# Minibinder mutations against a Borreliaceae LAGLIDADG protein

The target is a homing endonuclease LAGLIDADG domain-containing protein from Borreliaceae, or possibly one domain of it.

Target sequence: MLSINGVRLYSLKEFQNILEDSYNLSISKNTISKKSKILKCAIRVDNRPYLLEDFCTYFLMDFRRPKPITNSIKETIQLRIEQAKKIMNRKSTKHEIQIVSKPIGHIL

Starting binder: SRKEAEDRLFSLKNLLRAARRLAPKKPEIARRLFEIVRTLVLRIMRIAQRKGMMSDRIDDLFEEIMEVSARYLRANQ

Predicted structure:
């Protein structure tokens, strides 16, 4: 997990672990990668894809009760990403990138 | 319960519609309300998924909420 100015970002592997551990949904990293491209929901840091925990809802919907992904859902995802990026990039705050080896925030 | 989740989602949908109606007059208050409602909707969805409480009504309410959300976003870029 990366934490940039309080925004928690999970790698695809960490996101896989959250889905399995918290929601009993086992899907591969490759499947997460493919669906993240369809949803356009990854945030890139150093050219690596990360996901917000909030986005588990959309994966759970897609895999447990499959539905077409509407433009409304895609637009809502983009608003959340832009909000997260604004927080990550605040100029008046010195922030530290934290790398946490465990998939769920044990420091919370 | 499932009934509580459905009732809360229905109330949050109406609150989101109110935020959209408020936006022309008080845009900053409307934006804050929109963000609060979105956060609560996602929390309810995650709880329902975790506890096996999903239903067709919950899915329909979520889709309706996302449609209202998109209309708000398009109007208040």
């Amino acid at each position: 997990m990366l934490s940039i100015n309080g925004v928690r970002l999970y790698s695809l592997k960490e996101f896989q672990n959250i889905l399995e551990d918290s929601y009993n949904l086992s899907i591969s990293k490759n499947t997460i990668s493919k669906k993240s491209k369809i949803l356009k929901c990854a945030i890139r840091v150093d050219n690596r894809p990360y996901l917000l925990e909030d986005f588990c809802t959309y994966f759970l919907m897609d895999f447990r009760r499959p539905k077409p992904i509407t433009n409304s859902i895609k637009e809502t995802i983009q608003l959340r990403i832009e909000q997260a990026k604004k927080i990550m990039n605040r100029k008046s705050t010195k922030h530290e990138i934290q790398i946490v080896s465990k998939p769920i925030g044990h420091i919370l | 319960s499932r009934k509580e989740a459905e009732d809360r989602l229905f109330s949050l949908k109406n609150l989101l519609r109110a935020a959209r109606r408020l936006a022309p007059k008080k845009p900053e208050i409307a934006r804050r309300l929109f963000e609060i409602v979105r956060t609560l909707v996602l929390r309810i969805m995650r709880i329902a998924q975790r506890k096996g409480m999903m239903s067709d009504r919950i899915d329909d309410l979520f889709e309706e909420i996302m449609e209202v959300s998109a209309r708000y976003l398009r109007a208040n870029q």

All structures and effects on binding are computed predictions, and none has been measured.

## Trial 1: L42H and E64K

Binder L42, on helix 2, rests against target T57, while E64, on helix 3, has no lasting target contact. The double mutant ranks better than the start and becomes the reference. H42 lies against target D54, T57 and Y58, hydrogen bonding to T57 and the D54 backbone. K64 stays off the interface, so histidine's combination of packing and polar bonds is the likelier source of the gain, although neither mutation is tested alone.

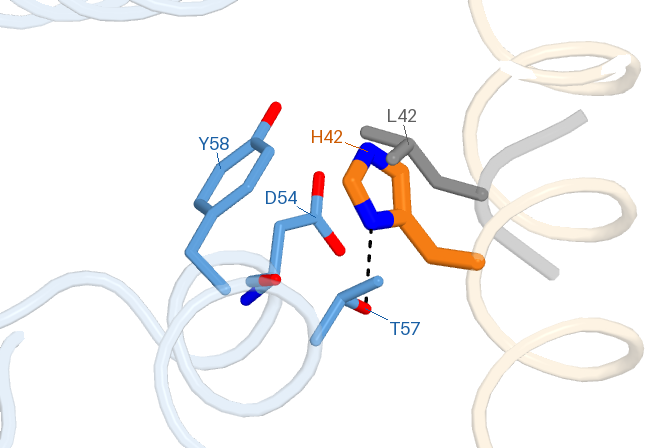
L42H beside target D54, T57 and Y58, with the old side chain gray, the new one orange and target residues blue. Throughout, dashed lines are the polar contacts of just the one model drawn; the description keeps to bonds found in a majority of the models.

## Trial 2: R43W and I44Y

On binder helix 2, R43 touches target L108 and I44 has no regular partner. The variant scores far below the reference. It cannot be placed reliably on the target, so contacts offer no explanation, though adjacent aromatics may be too bulky here.

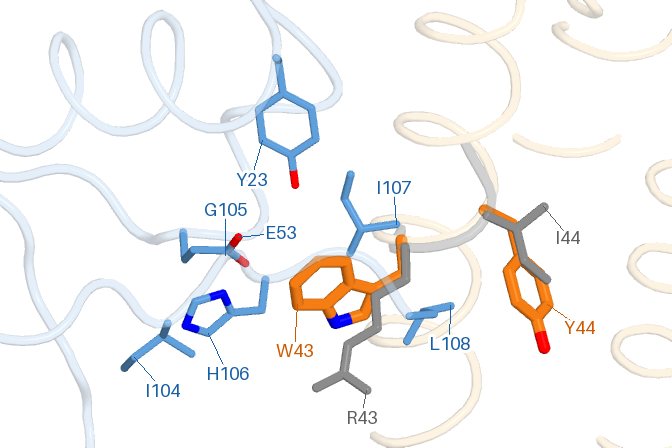
R43W and I44Y overlaid on the reference pose, near target Y23, E53 and L108.

## Trial 3: R43M and E63K

Binder R43 contacts target L108, and E63, on helix 3, hydrogen bonds to target T70 and S72. The pair is predicted to be strongly deleterious, leaving the binding mode uncertain. Lysine cannot accept hydrogen bonds from those hydroxyls as glutamate can, which may contribute.

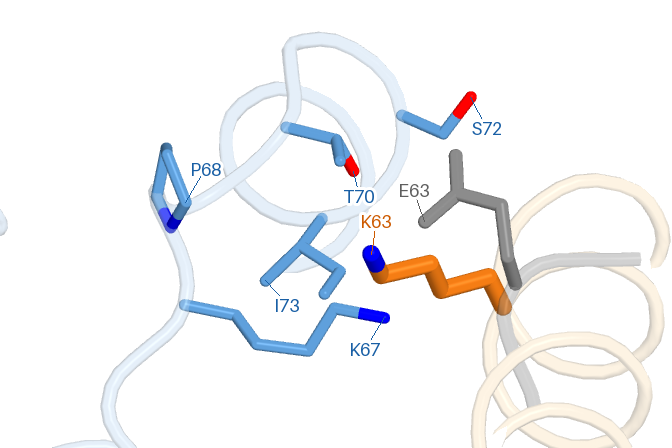
E63K overlaid on the reference pose, near target K67, T70 and S72.

## Trial 4: H42V and Q49V

Binder H42 bonds to target D54 and T57. Further along helix 2, Q49 touches target L60 and M61 and makes backbone-mediated hydrogen bonds with T57 and R64. The variant ranks far worse. V42 still meets target D54 and T57, and V49 meets L60, but the hydrogen bonds at both positions disappear. Valine is probably too short and nonpolar for one or both sites.

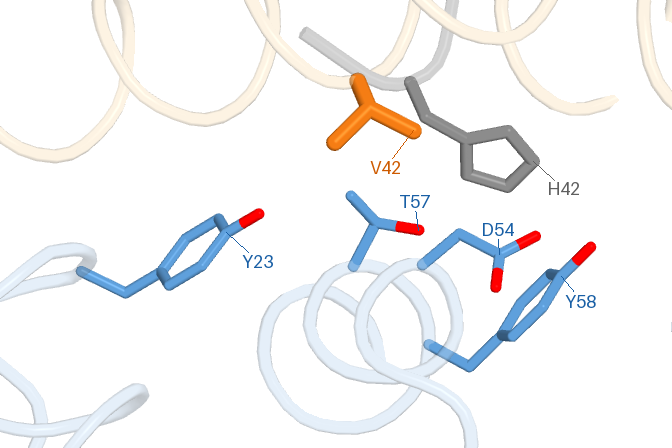
H42V beside target D54, T57 and Y58.

## Trial 5: R38N and M66Q

Binder R38, on helix 2, forms a salt bridge with target D54 and a hydrogen bond with Q83, close to the like-charged R80. Binder M66, on helix 3, lies against target I73 and T76. The mutant scores far below the reference and yields no dependable complex. Losing the salt bridge or adding polarity to a hydrophobic contact could each be responsible.

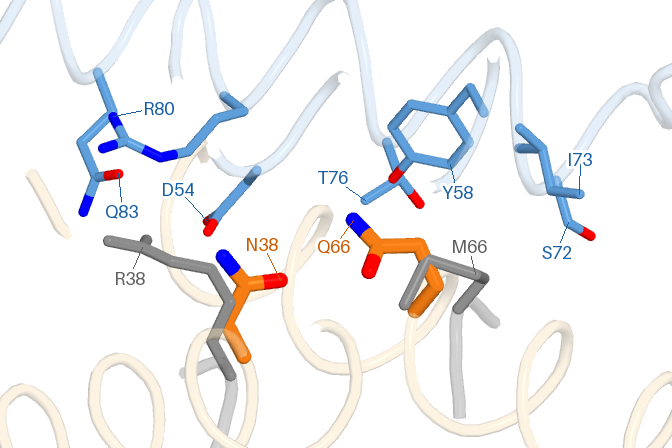
M66Q and R38N overlaid on the reference pose, near target D54, I73, T76 and R80.

## Trial 6: R43E and R50K

These helix 2 arginines touch target L108 and Y23, respectively. Replacing both is predicted to be highly deleterious. The binder's placement is unresolved, so the cause is unclear, though the charge reversal at 43 is the more drastic chemical change.

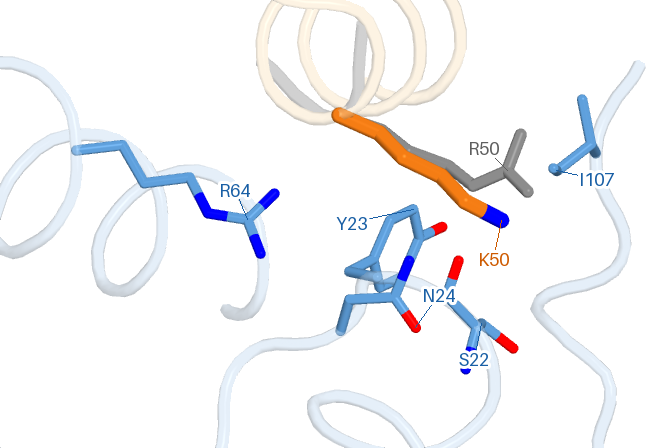
R50K overlaid on the reference pose, near target S22, Y23 and N24.

## Trial 7: R38A and Q49R

Binder R38 pairs with target D54, while binder Q49 bonds to target T57 and R64. The result ranks far worse. The binder shifts, with A38 meeting target H106 and L108 and R49 retaining only L60. New salt bridges to target R65 and K67 apparently cannot offset the lost contacts, which include the bond from binder H42 to the D54 backbone.

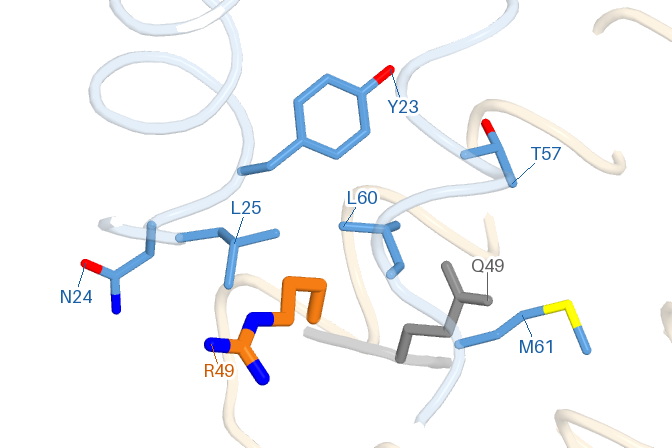
Q49R among target Y23, T57, L60 and M61.

## Trial 8: E67S and A70R

On binder helix 3, E67 grazes target S72 and A70 sits against target E75. This variant scores far below the reference. No trustworthy arrangement emerges, leaving the loss unexplained.

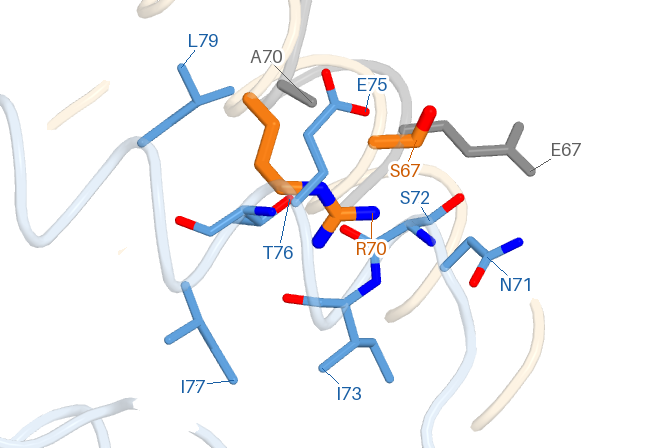
A70R and E67S overlaid on the reference pose, near target S72, E75 and L79.

## Trial 9: R50K and E63D

Binder R50 leans on target Y23, and binder E63 bonds to target T70 and S72. The variant scores far above the reference and replaces it, carrying L42H and E64K along. K50 touches target S22 and makes backbone-mediated hydrogen bonds with D21 and N24, while D63 forms a salt bridge with target R65. Binder Q49 also switches its bond from the backbone of target T57 to that of Y23.

Both mutations keep the charge and shorten the side chain, which may suit these new partners. R50K also appears in the unfavorable trial 6, so any benefit from it seems to depend on the accompanying mutation.

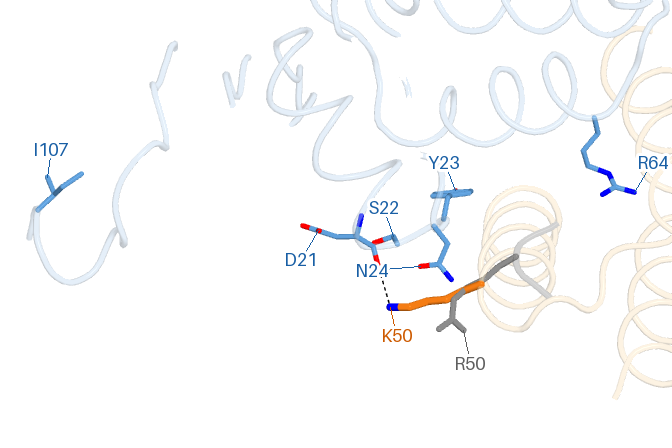
R50K beside target D21, S22, Y23 and N24.

## Trial 10: L16A and D59Y

Binder L16, on helix 1, has no persistent target contact. D59, on helix 3, touches target M61 and forms a salt bridge with R64. The combination ranks far worse than the new reference. A16 remains off the interface, and Y59 rests on target R65 with no ion pair. The missing charge may matter, as may poorer packing within the binder around alanine.

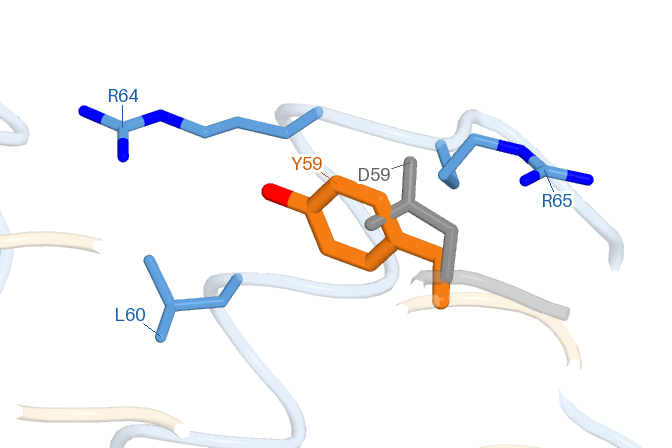
D59Y near target L60, R64 and R65, with the old binder overlaid on the new pose.

## Trial 11: F62I and M66R

On binder helix 3, F62 nestles among target T57, Y58, M61 and I73, and M66 covers target Y58, S72, I73 and T76. The mutations are predicted to be strongly deleterious, and no reliable pose results. This largely hydrophobic patch plausibly tolerates the lost ring or the added charge poorly.

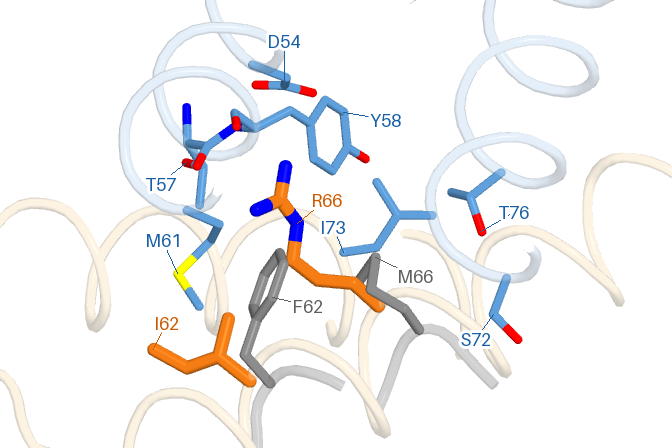
M66R and F62I overlaid on the reference pose, near target Y58, M61, I73 and T76.

## Trial 12: H42D and Q77D

Binder H42 contacts target D54, T57 and Y58, while the C-terminal Q77 touches target L79 and bonds to its backbone. The mutant scores far below the reference. D42 keeps the hydrogen bond to target T57 but loses the ring's packing, and D77 approaches target E82. Both new carboxylates may be repelled by target acids, D54 and E82 respectively.

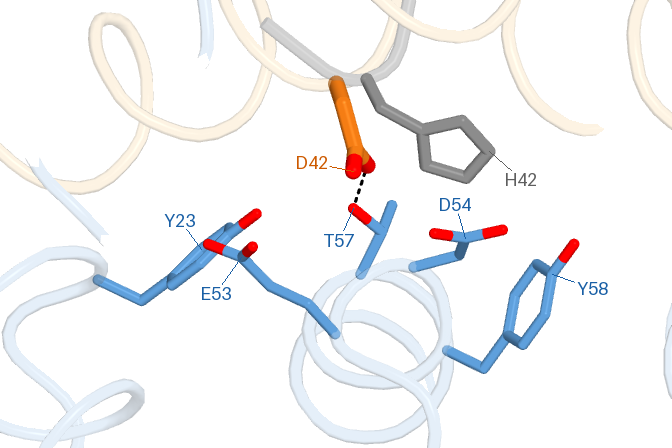
H42D near target E53, D54, T57 and Y58.

## Trial 13: H42Q and F62L

The rings of binder H42 and F62 both lie against target T57 and Y58. The variant ranks far worse. In a shifted pose, Q42 bonds only to the backbone of target D54, and L62 touches only target M61. Flat rings probably cover this surface better than either substitute.

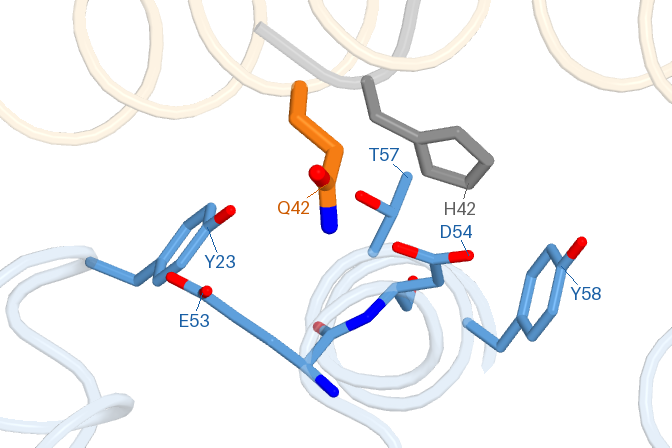
H42Q near target D54, T57 and Y58.

## Trial 14: H42Y and Q49I

Binder H42 hydrogen bonds to target T57, and binder Q49 to the backbone of target Y23. This pair is predicted to be highly deleterious. Y42 contacts target D54 and bonds to Y58 instead of T57, while I49 makes nonpolar contacts with target L60, M61 and R64. Packing seemingly does not compensate for the original hydrogen bonds.

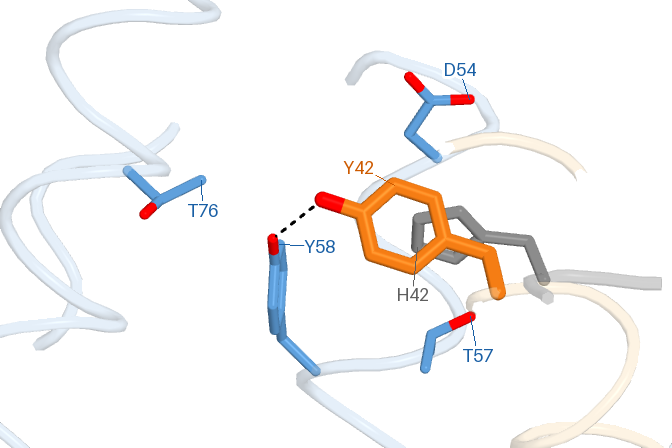
H42Y beside target D54, T57, Y58 and T76.

## Trial 15: M45W and S69G

Binder M45, on helix 2, lies against target T57 and M61, and S69, on helix 3, just brushes target T76. The design scores far below the reference. W45 additionally reaches target L60 and G69 makes no stable contact, while the binder moves and loses contacts with target S22, Y23 and D54. Tryptophan may wedge the helix aside, and glycine may loosen helix 3.

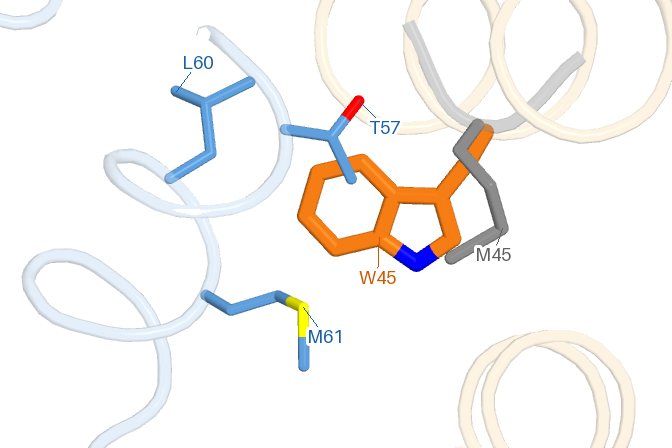
M45W near target T57, L60 and M61, with the old binder overlaid on the new pose.

## Trial 16: Q49H and A70R

Binder Q49 touches target Y23 and L60, bonding to the Y23 backbone, and binder A70 meets target E75. The variant ranks worse. H49 preserves the backbone bond and R70 adds a salt bridge with target E75, but binder K50 loses its bond to target N24 and binder M66 leaves target T76. These losses may outweigh the added ion pair.

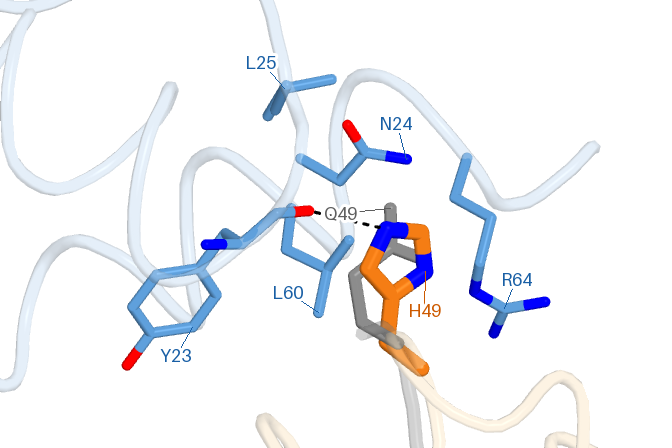
Q49H near target Y23, N24, L60 and R64.

## What the predictions favor

The best design comes from trial 9. It carries L42H, R50K, E63D and E64K, ranks far better than the start and has a confidently predicted interface.

Final binder: SRKEAEDRLFSLKNLLRAARRLAPKKPEIARRLFEIVRTLVHRIMRIAQKKGMMSDRIDDLFDKIMEVSARYLRANQ

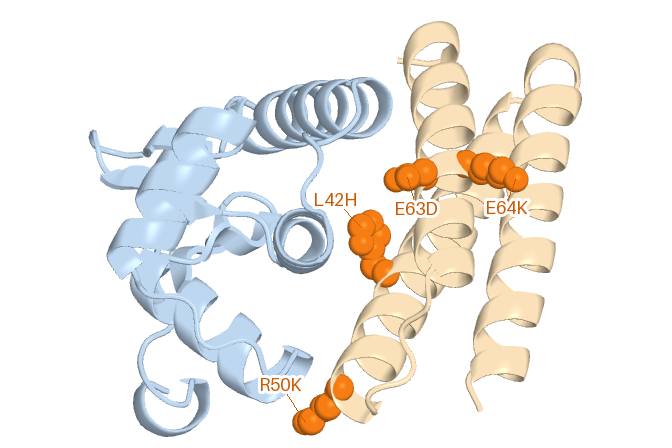
The final complex, with the target pale blue, the binder pale orange and side chains that differ from the start as orange spheres.

Because all mutations come in pairs, preferences at single positions are inferences. The predictions favor a hydrophobic center of binder M45, F62 and M66 over target T57, Y58, M61 and I73. Beside it they favor histidine at 42, which both packs and hydrogen bonds to target T57.

Around this center, the favored binder residues are polar: glutamine at 49 and lysine at 50 for the target backbone from D21 to N24, arginine at 38 for target D54, and aspartates at 59 and 63 for target R64 and R65.

The predictions argue against polar or charged residues at binder position 66, extra bulk at 45 or 70, loss of the ring at 62, and an acid at 77 near target E82. Every tested replacement of H42, R43 or Q49 also belongs to a lower-ranking design, and new contacts are best judged alongside those they displace.